# Fitting a Minibinder to a Four-Helix Bundle

Let's begin with a tryptophan. It is the only one in our target, a bacterial four-helix bundle protein, and it sits beside a phenylalanine, with acidic side chains in one direction and methionines and threonines in the other.

Here is the target: MDDSRLESTGRVPVSKNADLKLRTKSYAIRIVKLVESLPRSVTAGTMGKQLLRCGTSVAANYRAACRSRSNADFIAKMGIVEEEADESVFWIEMLVETNQIKQALVADLLDEGSQLTAICVSSINTARGKKR

And here is our 64-residue starting binder: SKLEEFRQLYRIFKRQLRAYEKSSKSKGKNSKKVRRRFSRRTRKVLKFLIKKLEKEIKELEKKQ

Structure prediction before any mutation:
């Protein structure tokens, strides 16, 4: 597990934005690999197309949120990230329920998608000043 | 059998569409414009899958 001294330069804990940029990109790549592994059927193909779109959109929109020019812009872009992450979890769950993939193979991915969704909710609430 | 498999998928998608529509009816917030757009797309996809399965089931039933 720990070639991480050589990989510590690839883990940059300097800022939350950098951590989440890497985390959302990794999530998107895992989604791409999952979609490429799906059975070739209309059912799996249709759901896979949706999963590919929303899963990769998580990373793209988070990157855009990091470049937001105002608090309102940030909230709007993070709302998109939240919805895309939540939708990706939904489609993974649908693939499991319809026996297109085994839950054991995606348990960690589902957990990550759920965590990313929760992080987006928390970020939006903080940006809105929920402490009042 | 393939007919039984398609009937099972049909029931799953119908159940999910019902649950999805029920949830969205109870949450009418104006700050939810982005969520309404995503919800509409998901319902459209579920309806497409259901319609496709209805056609496949009818075709297989004719062969019995």
């Amino acid at each position: 597990m720990d070639d991480s001294r050589l990989e510590s330069t690839g883990r940059v804990p300097v800022s939350k934005n950098a951590d989440l940029k890497l985390r959302t990109k990794s999530y998107a790549i895992r989604i791409v690999k999952l979609v490429e592994s799906l059975p070739r059927s209309v059912t799996a193909g249709t759901m896979g197309k949706q999963l590919l779109r929303c899963g990769t959109s998580v990373a793209a929109n988070y990157r855009a949120a990091c470049r937001s020019r105002s608090n309102a812009d940030f909230i709007a872009k993070m709302g998109i990230v939240e919805e895309e992450a939540d939708e990706s979890v939904f489609w993974i769950e649908m693939l499991v329920e319809t026996n297109q993939i085994k839950q054991a193979l995606v348990a960690d991915l589902l957990d990550e998608g759920s965590q990313l969704t929760a992080i987006c909710v928390s970020s939006i609430n903080t940006a809105r000043g929920k402490k009042r | 059998s393939k007919l039984e498999e398609f009937r099972q998928l049909y029931r799953i998608f119908k159940r999910q569409l019902r649950a999805y529509e029920k949830s969205s009816k109870s949450k009418g917030k104006n700050s939810k414009k982005v969520r309404r757009r995503f919800s509409r797309r998901t319902r459209k996809v579920l309806k497409f899958l259901i319609k496709k399965l209805e056609k496949e089931i009818k075709e297989l039933e004719k062969k019995q």

That tryptophan is W91. The binder's second helix runs across it, from target E83 to target V42, while the first helix lies against target M94, E97 and T98. Each candidate makes substitutions in the working design, meaning the best binder so far. Nothing here is measured in a lab: structures and outcomes alike are computed predictions.

## Along the second helix

We first evaluate V34N, R41H, T42L and V45T, and the result is predicted to be a far looser binder than the working design. L42 adds contact with target E87 and T45 still meets target Q50 and W91, but binder L46 loses the tryptophan. A polar threonine may suit that ring poorly, though any of the four could be responsible.

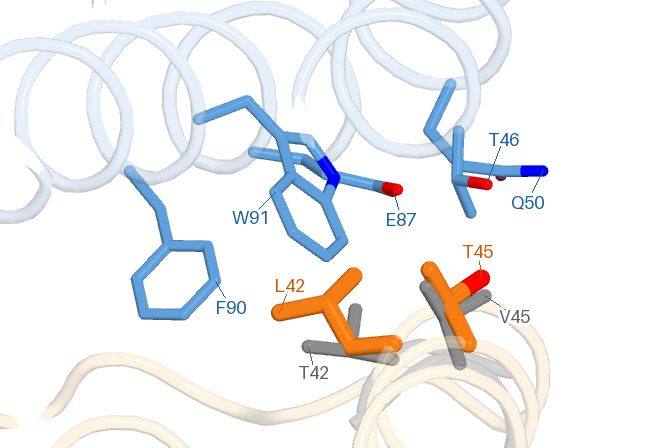
T42L and V45T near target Q50, E87, F90 and W91, with old side chains gray, new ones orange and target residues blue. Dashes in these pictures mark polar contacts in a single prediction; the text goes by what most predictions agree on, which may be fewer bonds.

The variant with L9V, V34I, V45Q and F48A should bind much less tightly than the working design. Q45 gains a hydrogen bond to target Q50, but A48 no longer reaches target T46, and binder K52 leaves target V42. Perhaps the lost packing outweighs the new polar contacts. We stay with the starting sequence.

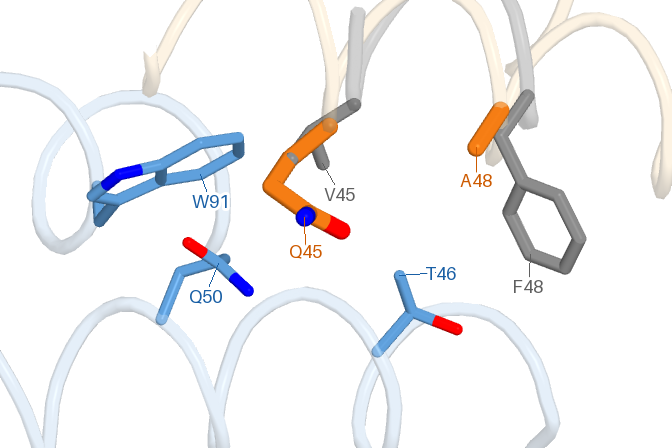
V45Q and F48A with target T46, Q50 and W91.

Now a single change is made, K52H, and the predicted outcome is an improvement. Histidine rests against target V42, as lysine did, and binder F48 now joins it there, although binder L46 loses target W91. A compact, mostly neutral ring plausibly suits valine better than a long charged chain. We carry H52 forward.

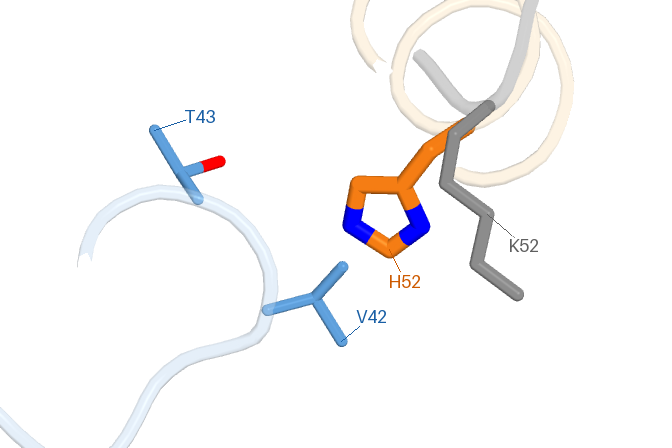
K52H beside target V42 and T43.

With F38K and T42I in place, the binder is expected to outperform the working design. Where phenylalanine leaned on target E87, lysine keeps that contact and forms salt bridges to target E83 and D86. Isoleucine, like threonine before it, meets target F90 and W91, and also reaches E87. Both make chemical sense, though we cannot divide the credit. We keep both.

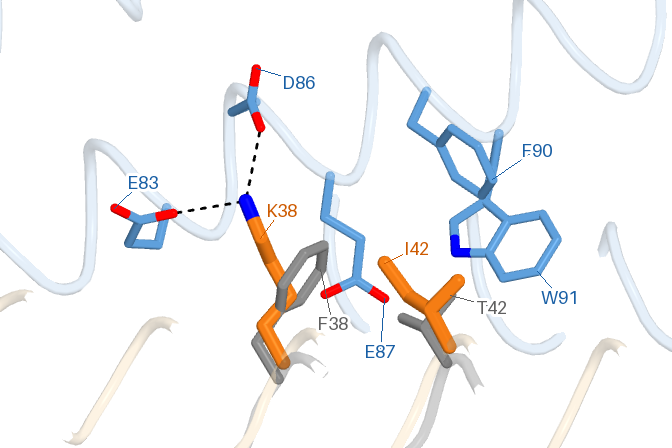
F38K and T42I with target E83, D86, E87, F90 and W91.

## Around the methionines and the tryptophan

The modelled interaction of the I12K and F13N variant loses a great deal of strength against the working design. Binder F13 spans target T43, M47, M94 and T98, a patch that asparagine only grazes. K12 trades isoleucine's packing for a hydrogen bond to the backbone of target E97. The likely cost is lost hydrophobic contact, and we keep neither.

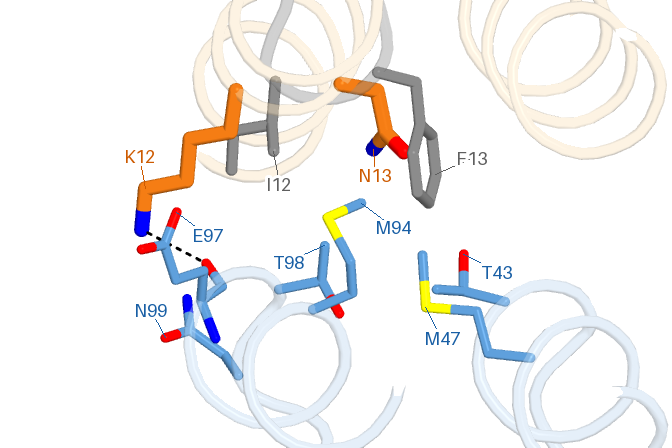
I12K and F13N with target T43, M47, M94, E97 and T98.

If you make I12F and V45L, predicted binding goes down. Both larger side chains keep their partners, and F12 adds target M94, but binder R15 loses its salt bridge to target E97. Extra bulk may shift the helices, though we can't say from which position. The working design stands.

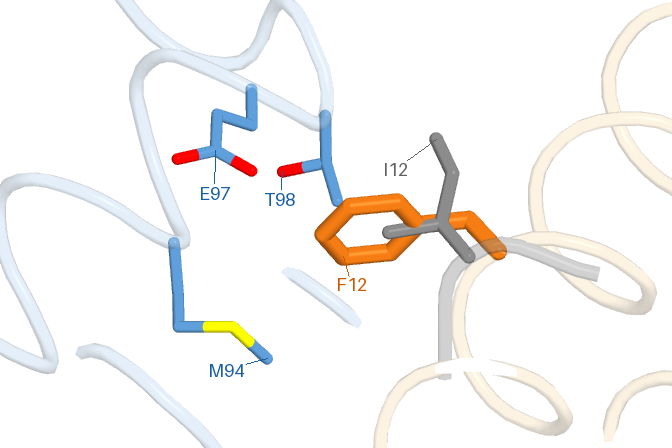
I12F beside target M94, E97 and T98.

Next comes V45A, and this candidate is computed to be about as tight a binder as the working design. Alanine still touches target Q50 and W91, which suggests that a methyl group is enough here. With no clear gain, valine stays.

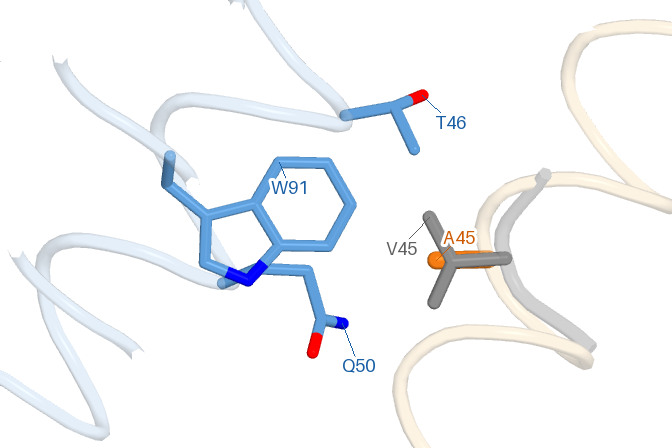
V45A with target T46, Q50 and W91.

## Across both helices

The variant with Q16N, K32P, V34A and R35Y should bind more tightly than the working design. In the first helix, N16 keeps target M94 and adds a hydrogen bond to E97. In the second, A34 adds target I80, while Y35 stays against target E83 without arginine's salt bridge. P32, in the loop, makes no lasting contact. We can't single out a cause, and all four go forward.

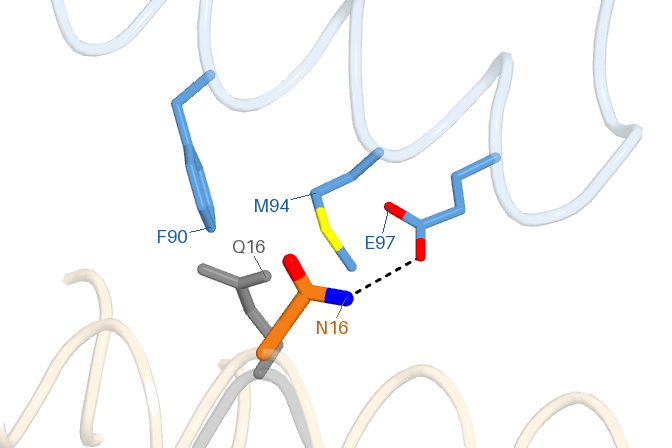
Q16N near target F90, M94 and E97.

Four changes are now made: F13L, R15Y, R41M and L49V. The predicted outcome is a steep decline. Of phenylalanine's target partners, L13 retains only T98. Replacing the arginines removes salt bridges to target E97, E84 and E87, while V49 still reaches target T46. Lost packing and lost charge pairing may both contribute, and we set this candidate aside.

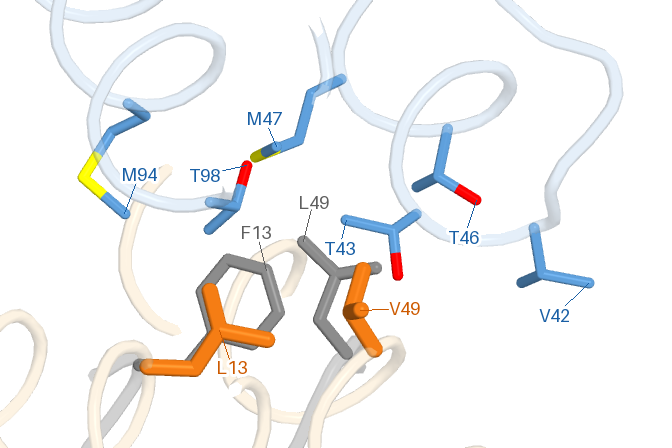
F13L and L49V with target T43, T46, M47, M94 and T98.

## The acidic residues and their neighbours

With K38L in place, the binder is predicted to underperform the working design. Leucine still lies against target E87, but it cannot form lysine's salt bridges to target E83 and D86. Because this substitution comes alone, we have good reason to infer that positive charge helps here. Lysine stays.

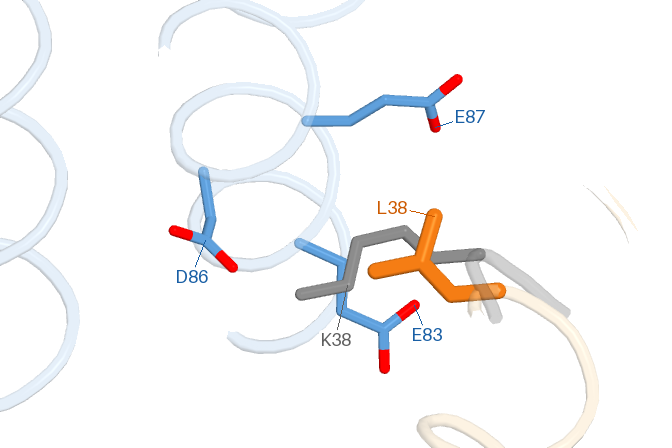
K38L facing target E83, D86 and E87.

The computed interaction of the Q8R and Y10R variant keeps roughly the strength of the working design. Both positions are on the first helix. Q8 only brushes target N99, whereas R8 donates a hydrogen bond to the backbone of target E97. Binder N16 loses its own bond to that residue, perhaps cancelling the gain. Position 10 has no lasting partner either way, and we adopt neither.

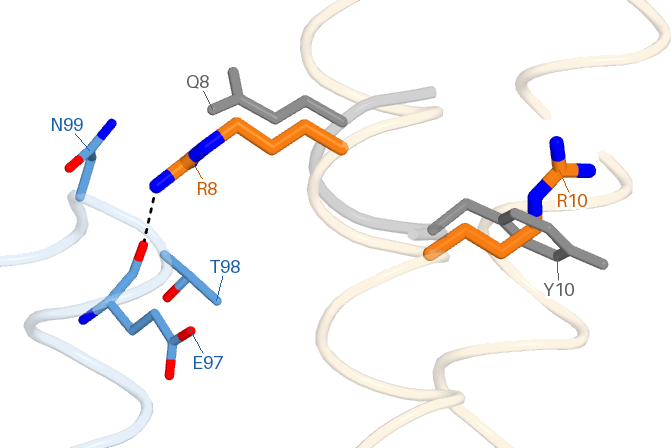
Q8R and Y10R with target E97, T98 and N99.

If you make N16A, A34V, K38L and V45A, binding is expected to go down. A16 cannot hydrogen-bond to target E97, V34 loses target I80, and L38 again gives up the salt bridges, while A45 keeps its partners. K38L is unfavorable alone, so it may explain much of this. Nothing goes forward.

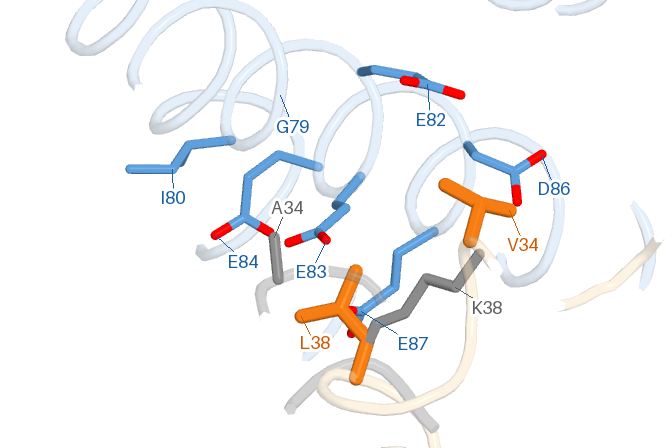
K38L and A34V near target I80, E83, D86 and E87.

It is V45A alone that we evaluate next, now in the updated background, and it is predicted to be about as tight as the working design. Target Q50 and W91 stay in contact, and binder I42 now reaches W91 too, possibly making up for the smaller side chain. We retain valine.

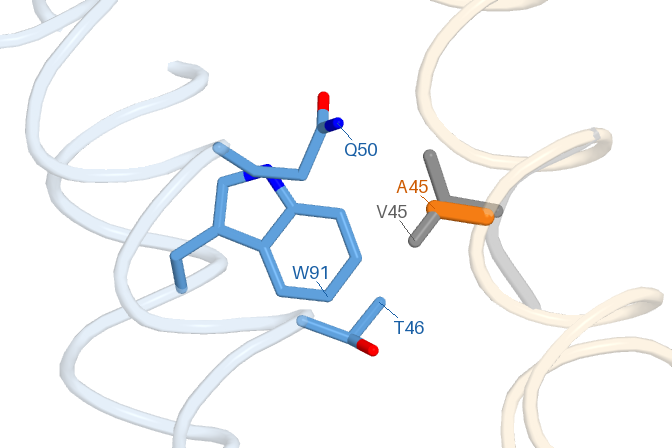
V45A beside target T46, Q50 and W91.

The variant with N16Q, K38E, F48H and L49F should bind far less tightly than the working design. E38 puts a negative charge beside target D86, so repulsion is a natural suspect. But H48 also loses target T46, and as F49 spreads onto target T43 and M47, binder F13 loses T43. Q16 preserves asparagine's contacts. We keep none of these.

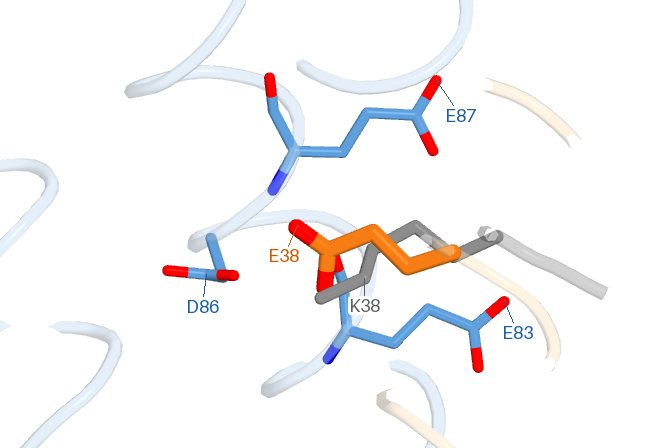
K38E facing target E83, D86 and E87.

## The rim and the middle of the interface

We change only Q8R, and the predicted outcome is essentially no change. Again arginine bonds to the backbone of target E97 while binder N16 lets go of that residue. It looks like an even exchange, and Q8 remains.

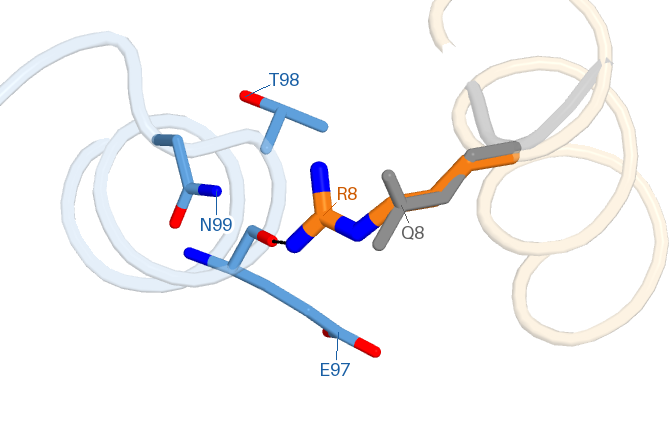
Q8R near target E97, T98 and N99.

With L9V, I12L, R41P and V45L in place, the binder is predicted to fall far below the working design. The original residues meet target T98, E97, E84 and W91, among others, but this candidate cannot be placed reliably, so there are no new contacts to interpret. Proline may disrupt the second helix, though that is an inference from general chemistry. The working design stands.

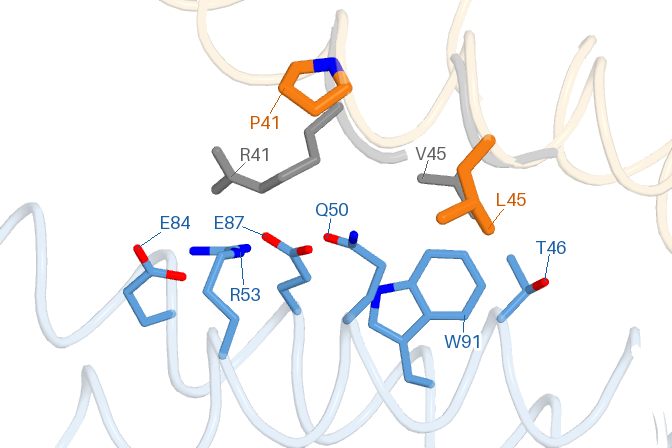
V45L and R41P with target Q50, R53, E84, E87 and W91.

The modelled interaction of the K22R variant keeps about the strength of the working design. Neither side chain at this first-helix position holds a contact with the target, and the charge is the same, which probably explains the result. We keep lysine.

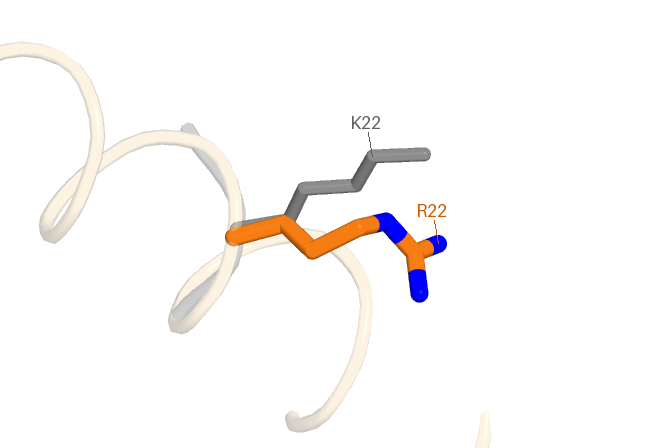
K22R, with no target residue close enough to be drawn.

## The whole interface

Our best design carries Q16N, K32P, V34A, R35Y, F38K, T42I and K52H. Its interface is modelled with confidence, and it is predicted to bind far better than the start.

Here is its sequence: SKLEEFRQLYRIFKRNLRAYEKSSKSKGKNSPKAYRRKSRRIRKVLKFLIKHLEKEIKELEKKQ

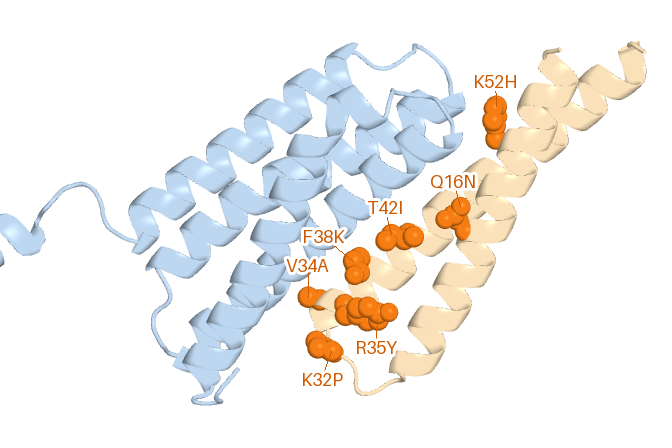
The final complex, with the target pale blue, the binder pale orange and side chains that differ from the start as orange spheres.

So what does this target want? At its acidic patch, the predictions favor positive charge: binder K38 pairs with target E83 and D86, and binder R41 with target E84 and E87. The case for K38 is firmer, since it is tested alone.

Further along the second helix, they favor mostly nonpolar side chains: I42 against target F90, valine or alanine at 45 and L46 against target W91, and F48 and L49 over target T46. Beside target V42, histidine is preferred to lysine at 52.

On the first helix, the favored design lays the aromatic F13 across target M47 and M94, with the hydrophobic L9 and I12 on target T98, and R15 and N16 as polar partners for target E97.

As for what to avoid, the predictions argue directly against leucine at binder position 38. They also caution against an acid there, smaller side chains at 13 or 48, larger or polar ones at 45, and proline within the second helix, although those warnings come from candidates with several substitutions at once.